# Editing a minibinder against the tellurite resistance protein TerB

The surface this binder covers is mostly helical, with loop residues at its edges and a mix of hydrophobic and charged side chains. It belongs to the tellurite resistance protein TerB from Bacteroidota, and the sequence used may be a single domain of that protein. The binder has 67 residues and two helices. All structures and outcomes here come from computation, and none has been measured in an experiment.

Target sequence: MTDKEKLYETLGELMFAVAMADGMIQDAEMKTMHQILDRHPWASTIRWSFDYERAKQSSVEENYQKAIAVCHRHGPAPEYHEFIDVMQKIAEANGTVAPEEAHLIQSFSHDLTERFRRDLERFL

Starting binder sequence: MSKRSLKEELELFEEVLDIAEKKLKKIIEESEESDDDDEESEILRKMIRYLKNAIAFLKGMIKKMKQ

A model of the two together, with the target as the first chain:
Amino acid sequence: MTDKEKLYETLGELMFAVAMADGMIQDAEMKTMHQILDRHPWASTIRWSFDYERAKQSSVEENYQKAIAVCHRHGPAPEYHEFIDVMQKIAEANGTVAPEEAHLIQSFSHDLTERFRRDLERFL
Amino acid sequence: MSKRSLKEELELFEEVLDIAEKKLKKIIEESEESDDDDEESEILRKMIRYLKNAIAFLKGMIKKMKQ
Repeated sequence: MTDKEKLYETLGELMFAVAMADGMIQDAEMKTMHQILDRHPWASTIRWSFDYERAKQSSVEENYQKAIAVCHRHGPAPEYHEFIDVMQKIAEANGTVAPEEAHLIQSFSHDLTERFRRDLERFL
Repeated sequence: MSKRSLKEELELFEEVLDIAEKKLKKIIEESEESDDDDEESEILRKMIRYLKNAIAFLKGMIKKMKQ
């Protein structure tokens, strides 16, 4: 599995975590996911990952921790802006972003920045 | 006292990148060849790549906040 393929598998996990953050996956969130994946070059990888976690009934926290660990091991990548945008779009699909969804997206951005800062301190 | 802003984070990363690039340049200029120099320069090249990617991420985050 390539590094890029692994990152997009991770996007599927993040999408699941956001969609499940408030306790259930809404029809609007599923519709938004289908729109995001339409013509996406990595759609099959992302969908497979999302569907696997959904079928497994994985917890939000387990999915988040798996995803952030992959991102920490990979390091900074331009794909993370897309990931944040995708998470935000799914959270907005229900109209108002729930506190749980906002917290998850903020945690992802924060955890990435904090890891990059920690690694920076090791360079010093 | 507030948390360090994204702009302050970006400035710090840019300062460290400048230091790393200058160090790599000196190693290259002062060494004609050495196995140790090749290893040290490779570590610095990986660090510089990491820093550049992190800077690009921070710049994108700052642009999002200015919307």

At the start, the binder's first helix lies along target F116, R117, L120 and L124. Its second helix runs from target F123 past P76 and F116 to H81, I84 and D85. Each mutant is made from the best design so far and compared with it.

## 1. M47I and Y50R

Q: What happens when M47I and Y50R are made together in the binder's second helix?

A: The mutant scores far below the starting design and is set aside. Binder M47 rests against target F123, while binder Y50 lies among target P76, F116, D119 and F123 and hydrogen-bonds to D119. The mutant cannot be placed reliably, so its contacts are unknown. Arginine could in principle pair with an aspartate, but it lacks tyrosine's broad ring. Either edit, or both, could be responsible.

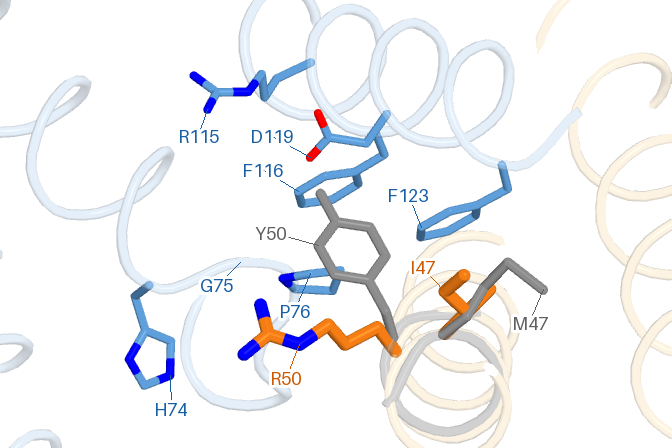
Y50R and M47I laid onto the earlier pose near target P76, F116, D119 and F123, with old side chains in gray, new ones in orange and target residues in blue. The close-ups each come from a single predicted structure, whose polar contacts are dashed; the description keeps to bonds found in a majority of the models.

## 2. A56V

Q: How does A56V, a slightly bulkier side chain in the second helix, fare?

A: Predicted binding is about the same, and the edit is not kept. Binder A56 only grazes target H81. With valine, a hydrogen bond involving the backbone appears between the two positions, but the extra carbons find nothing to nestle against, which may be why little changes.

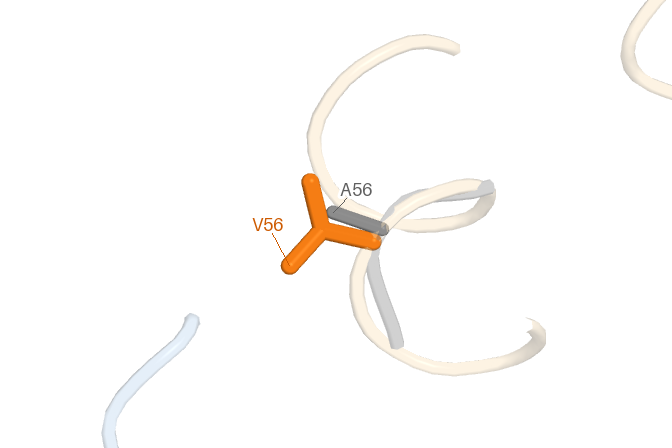
A56V, with no target residue near enough to be drawn.

## 3. Y50M

Q: What does Y50M do on its own?

A: The modelled interface deteriorates sharply, and Y50 stays. No dependable placement emerges for the mutant. Methionine is hydrophobic, but it has neither a flat ring to lay against target P76, F116 and F123 nor a hydroxyl for target D119. This single edit shows that position 50 matters, and it suggests that losing tyrosine could have been enough to sink mutant 1.

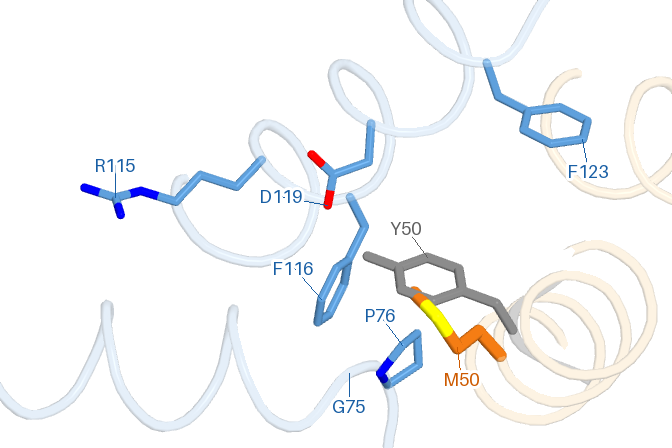
Y50M beside target P76, F116, D119 and F123.

## 4. E9V

Q: What follows from E9V, which removes a charge from the first helix?

A: The mutant scores level with the starting design and is not carried forward. Binder E9 forms a salt bridge with target R117, whereas valine merely brushes it. Binder L12 also loses touch with R117, and binder M1 meets target T113. The salt bridge appears dispensable, perhaps because exposed charges are already well satisfied by water.

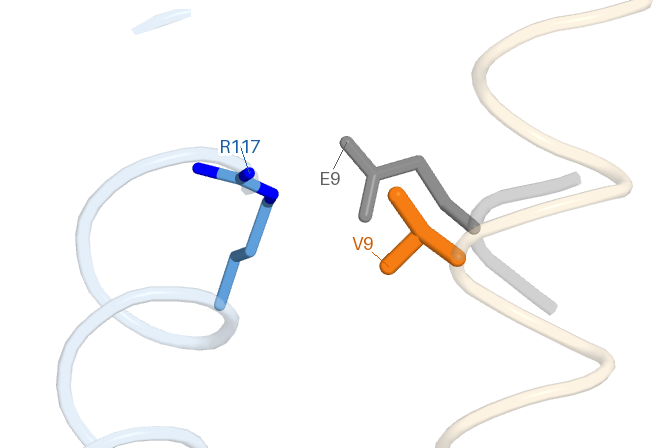
E9V next to target R117.

## 5. K3E

Q: Does K3E, a charge reversal in the binder's opening loop, change anything?

A: It is predicted to improve binding, and the mutant becomes the best design so far. Neither lysine nor glutamate at this position keeps a lasting contact with the target. Elsewhere, binder M1 settles against target T113, and the salt bridge from binder E9 to target R117 is lost. These contacts do not explain the gain, though a longer-range effect of charge is possible.

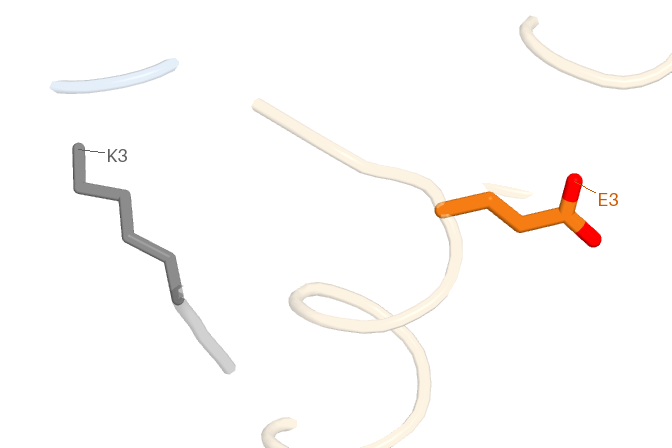
K3E with the old binder laid onto the new pose and no target residue close enough to show.

## 6. M47Q

Q: What comes of M47Q, which puts a polar side chain beside target F123?

A: The modelled interface improves, so M47Q joins K3E in the best design so far. Glutamine leans on target F123 as methionine did, and binder E9 regains its salt bridge with target R117. Glutamine has a similar reach to methionine, and its amide may suit a partly exposed spot at the rim of the site.

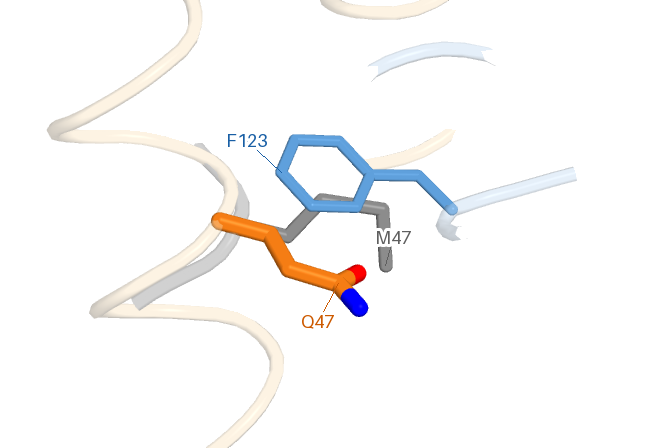
M47Q beside target F123.

## 7. Q47D and A54T

Q: How does the binder respond to Q47D combined with A54T?

A: By the model it is far less likely to bind, and both edits are dropped. Binder Q47 contacts target F123, and binder A54 sits against target P76 and F116. The mutant's position on the target is too uncertain to assign contacts. Aspartate is shorter than glutamine and charged, while branched threonine may crowd the space that alanine fills. The two effects cannot be separated here.

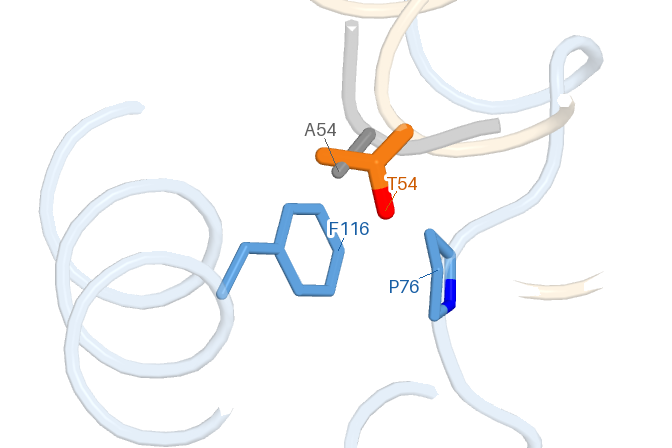
A54T beside target P76 and F116.

## 8. F57Y

Q: What is the effect of F57Y, which adds a hydroxyl to a ring in the second helix?

A: Predicted binding is much weaker, and F57 remains. Binder F57 sits among target Y80, H81, I84, L112 and F116, with a backbone hydrogen bond to H81. The tyrosine mutant yields no trustworthy arrangement. A hydroxyl may be hard to accommodate in this largely hydrophobic pocket as the binder currently sits, but there are no new contacts to confirm that.

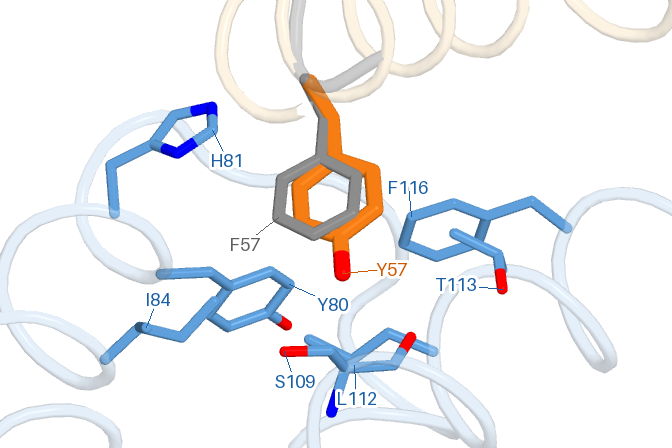
F57Y laid onto the earlier pose among target Y80, H81, I84, L112 and F116.

## 9. K64L

Q: How does K64L, near the end of the second helix, compare?

A: It scores below the best design so far and is discarded. Binder K64 lies against target H81 and forms a salt bridge with target D85. Leucine touches both but cannot pair with the charge. Binder M61 gains contact with target I84, while binder F57 loses its backbone hydrogen bond to target H81. The drop may reflect that lost bond as well as the missing salt bridge.

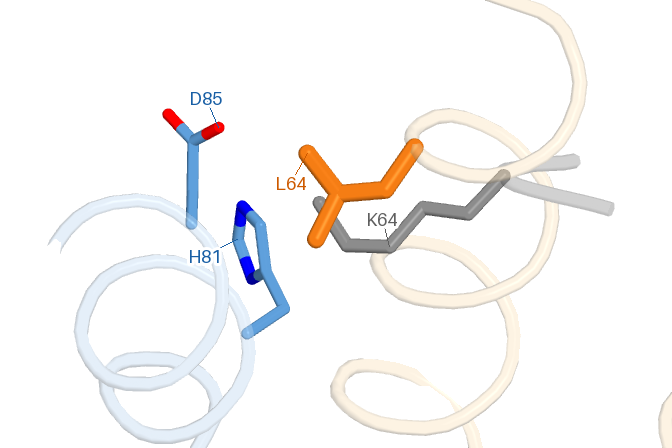
K64L beside target H81 and D85.

## 10. Q47I and F57V

Q: What happens with Q47I and F57V, two branched hydrophobic replacements?

A: The pair is predicted to impair binding and is not kept. The binder adopts a different pose, in which I47 meets target P76 and F116 instead of F123. Binder V57 has no stable contact at all, where phenylalanine filled the pocket by target Y80, I84 and L112. Emptying that pocket is a plausible cause, although neither edit is tested alone.

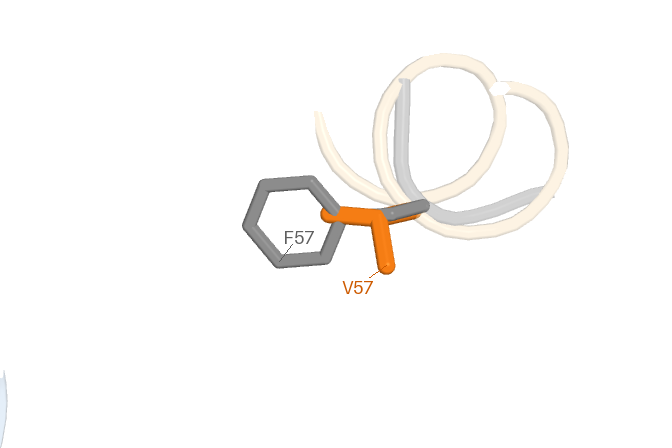
F57V with the old binder laid onto the new pose and no target residue within drawing range.

## 11. S31L and K63E

Q: What do S31L in the first helix and K63E in the second do together?

A: The mutant scores above the best design so far and takes its place. Neither position engages the target consistently, before or after, yet the pose shifts. Binder E9 leaves target R117 and hydrogen-bonds to target H110, while binder L12 gives up target L120 and gains T113. Leucine favors helices more than serine does, and K63E makes the binder more negative, so an indirect effect is conceivable. Neither edit can be credited separately.

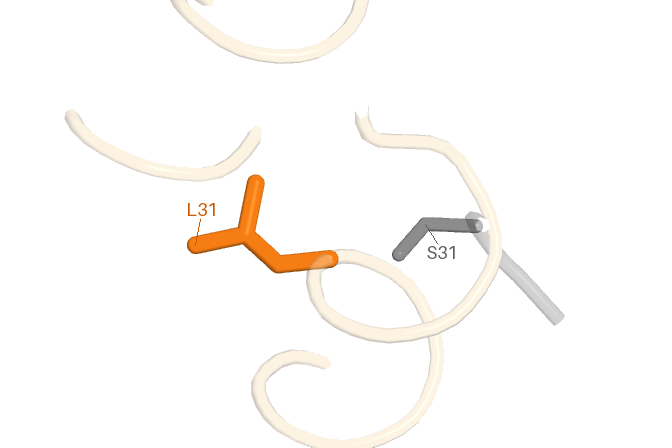
S31L with the old binder laid onto the new pose and no target residue near enough to appear.

## 12. L51A

Q: What results from L51A, which trims a side chain in the second helix?

A: Predicted binding is stronger, and L51A is carried forward. By this stage binder L51 only skims target L120, and alanine does likewise. The differences lie in the first helix: binder K23 reaches target F123, and binder I27 reaches target F123 and L124. Meanwhile binder E9 loses target H110, and binder L12 loses target E114. Removing bulk may let the first helix settle closer to the target's hydrophobic loop residues.

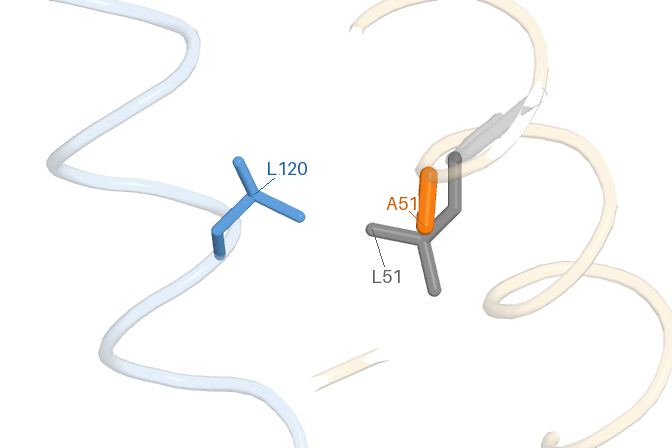
L51A near target L120.

## 13. L12Y and F57Y

Q: How does the design fare with L12Y and F57Y, a tyrosine in each helix?

A: The modelled interface is about as good as before, and neither edit is adopted. Binder Y12 keeps leucine's contacts with target H110 and T113 and adds E114 and R117. Binder Y57 stays in the pocket, losing target I84 but hydrogen-bonding to the backbone of target S109. Binder E9 and F13 also pick up target H110. The added contacts bring no net gain, but the collapse seen in mutant 8 does not recur.

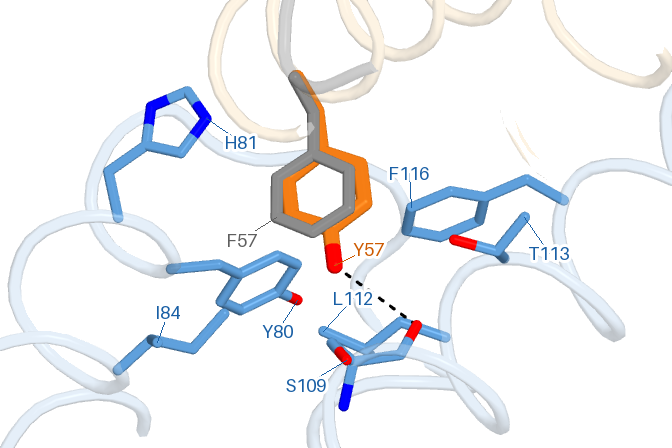
F57Y among target Y80, H81, I84, S109, L112 and F116.

## 14. K64L

Q: What does K64L do in the present background?

A: Predicted binding is essentially unchanged, and K64 is retained. The salt bridge to target D85 disappears, and leucine makes no lasting contact in its place. Unlike in mutant 9, binder F57 keeps its backbone hydrogen bond to target H81. The value of the lysine therefore seems to depend on the rest of the interface.

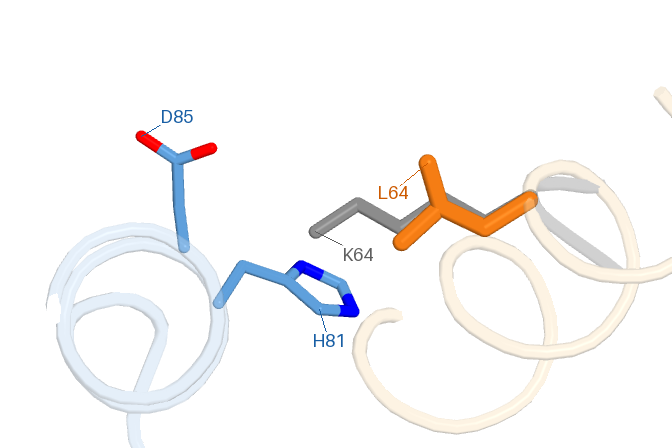
K64L near target H81 and D85.

## 15. L12T

Q: What about L12T, a smaller and more polar residue in the first helix?

A: It scores about the same as the best design so far, which stays in place. Binder L12 rests on target H110 and T113, whereas threonine comes only lightly against those residues and target E114 and R117. Together with mutant 13, this suggests that position 12 tolerates a range of sizes and contributes little.

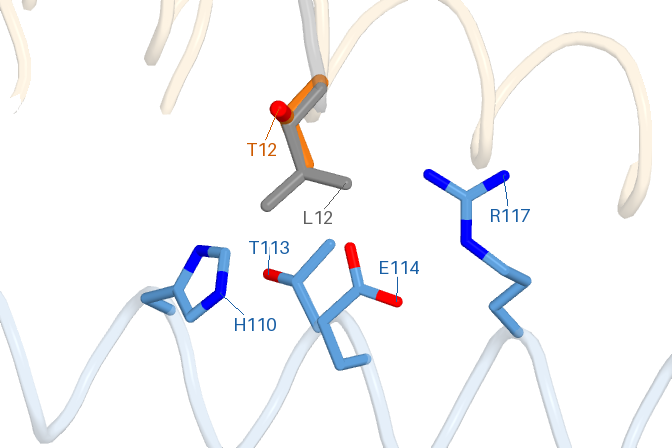
L12T near target H110, T113, E114 and R117.

## 16. F57Y

Q: How does F57Y behave alone in this background?

A: The mutant is about equally likely to bind, by the model, and is not kept. Binder Y57 holds target Y80, H81, I84 and F116 and the backbone hydrogen bond to H81, but loses L112. Binder A54 loses target F116, while binder E9 and L12 gain target H110 and E114, respectively. The edit that was so damaging in mutant 8 is now tolerated, perhaps because the shifted pose accommodates the hydroxyl.

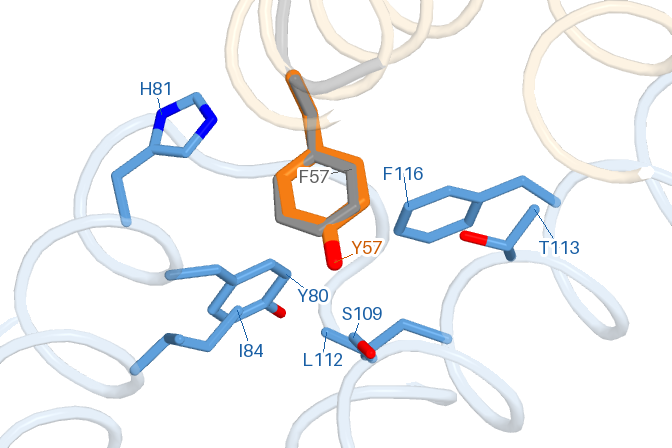
F57Y among target Y80, H81, I84, L112 and F116.

## What this target wants from a binder

The best design overall is mutant 12, carrying K3E, S31L, M47Q, L51A and K63E. It scores far above the starting design, and its interface is predicted with confidence.

Final binder sequence: MSERSLKEELELFEEVLDIAEKKLKKIIEELEESDDDDEESEILRKQIRYAKNAIAFLKGMIEKMKQ

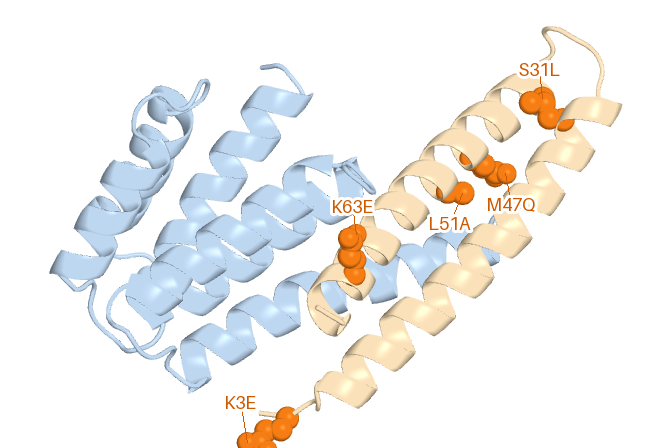
The whole final complex, with the target in pale blue, the binder in pale orange and side chains that differ from the start as orange spheres.

The predictions favor two aromatic anchors on the binder's second helix. Tyrosine at position 50 covers target P76, F116, L120 and F123 and hydrogen-bonds to D119. Phenylalanine at position 57 fills the pocket of target Y80, H81, I84, L112 and F116, where tyrosine is at best neutral.

Around these anchors, they favor glutamine at binder position 47 beside target F123, and alanine at 51, which accompanies new contacts from binder K23 and I27 to the target's F123 and L124 patch. Alanine at 54 is the cautious choice, since threonine appears only in a poorly scoring pair. Binder positions 9, 12 and 56 tolerate the changes tried, and the salt bridge from binder K64 to target D85 seems to help only in some backgrounds.

The predictions argue against replacing either anchor with a non-aromatic side chain, most directly at position 50, and against assuming that more contacts make a better design. They also favor exploring positions that do not touch the target, as K3E and the pairing of S31L with K63E illustrate.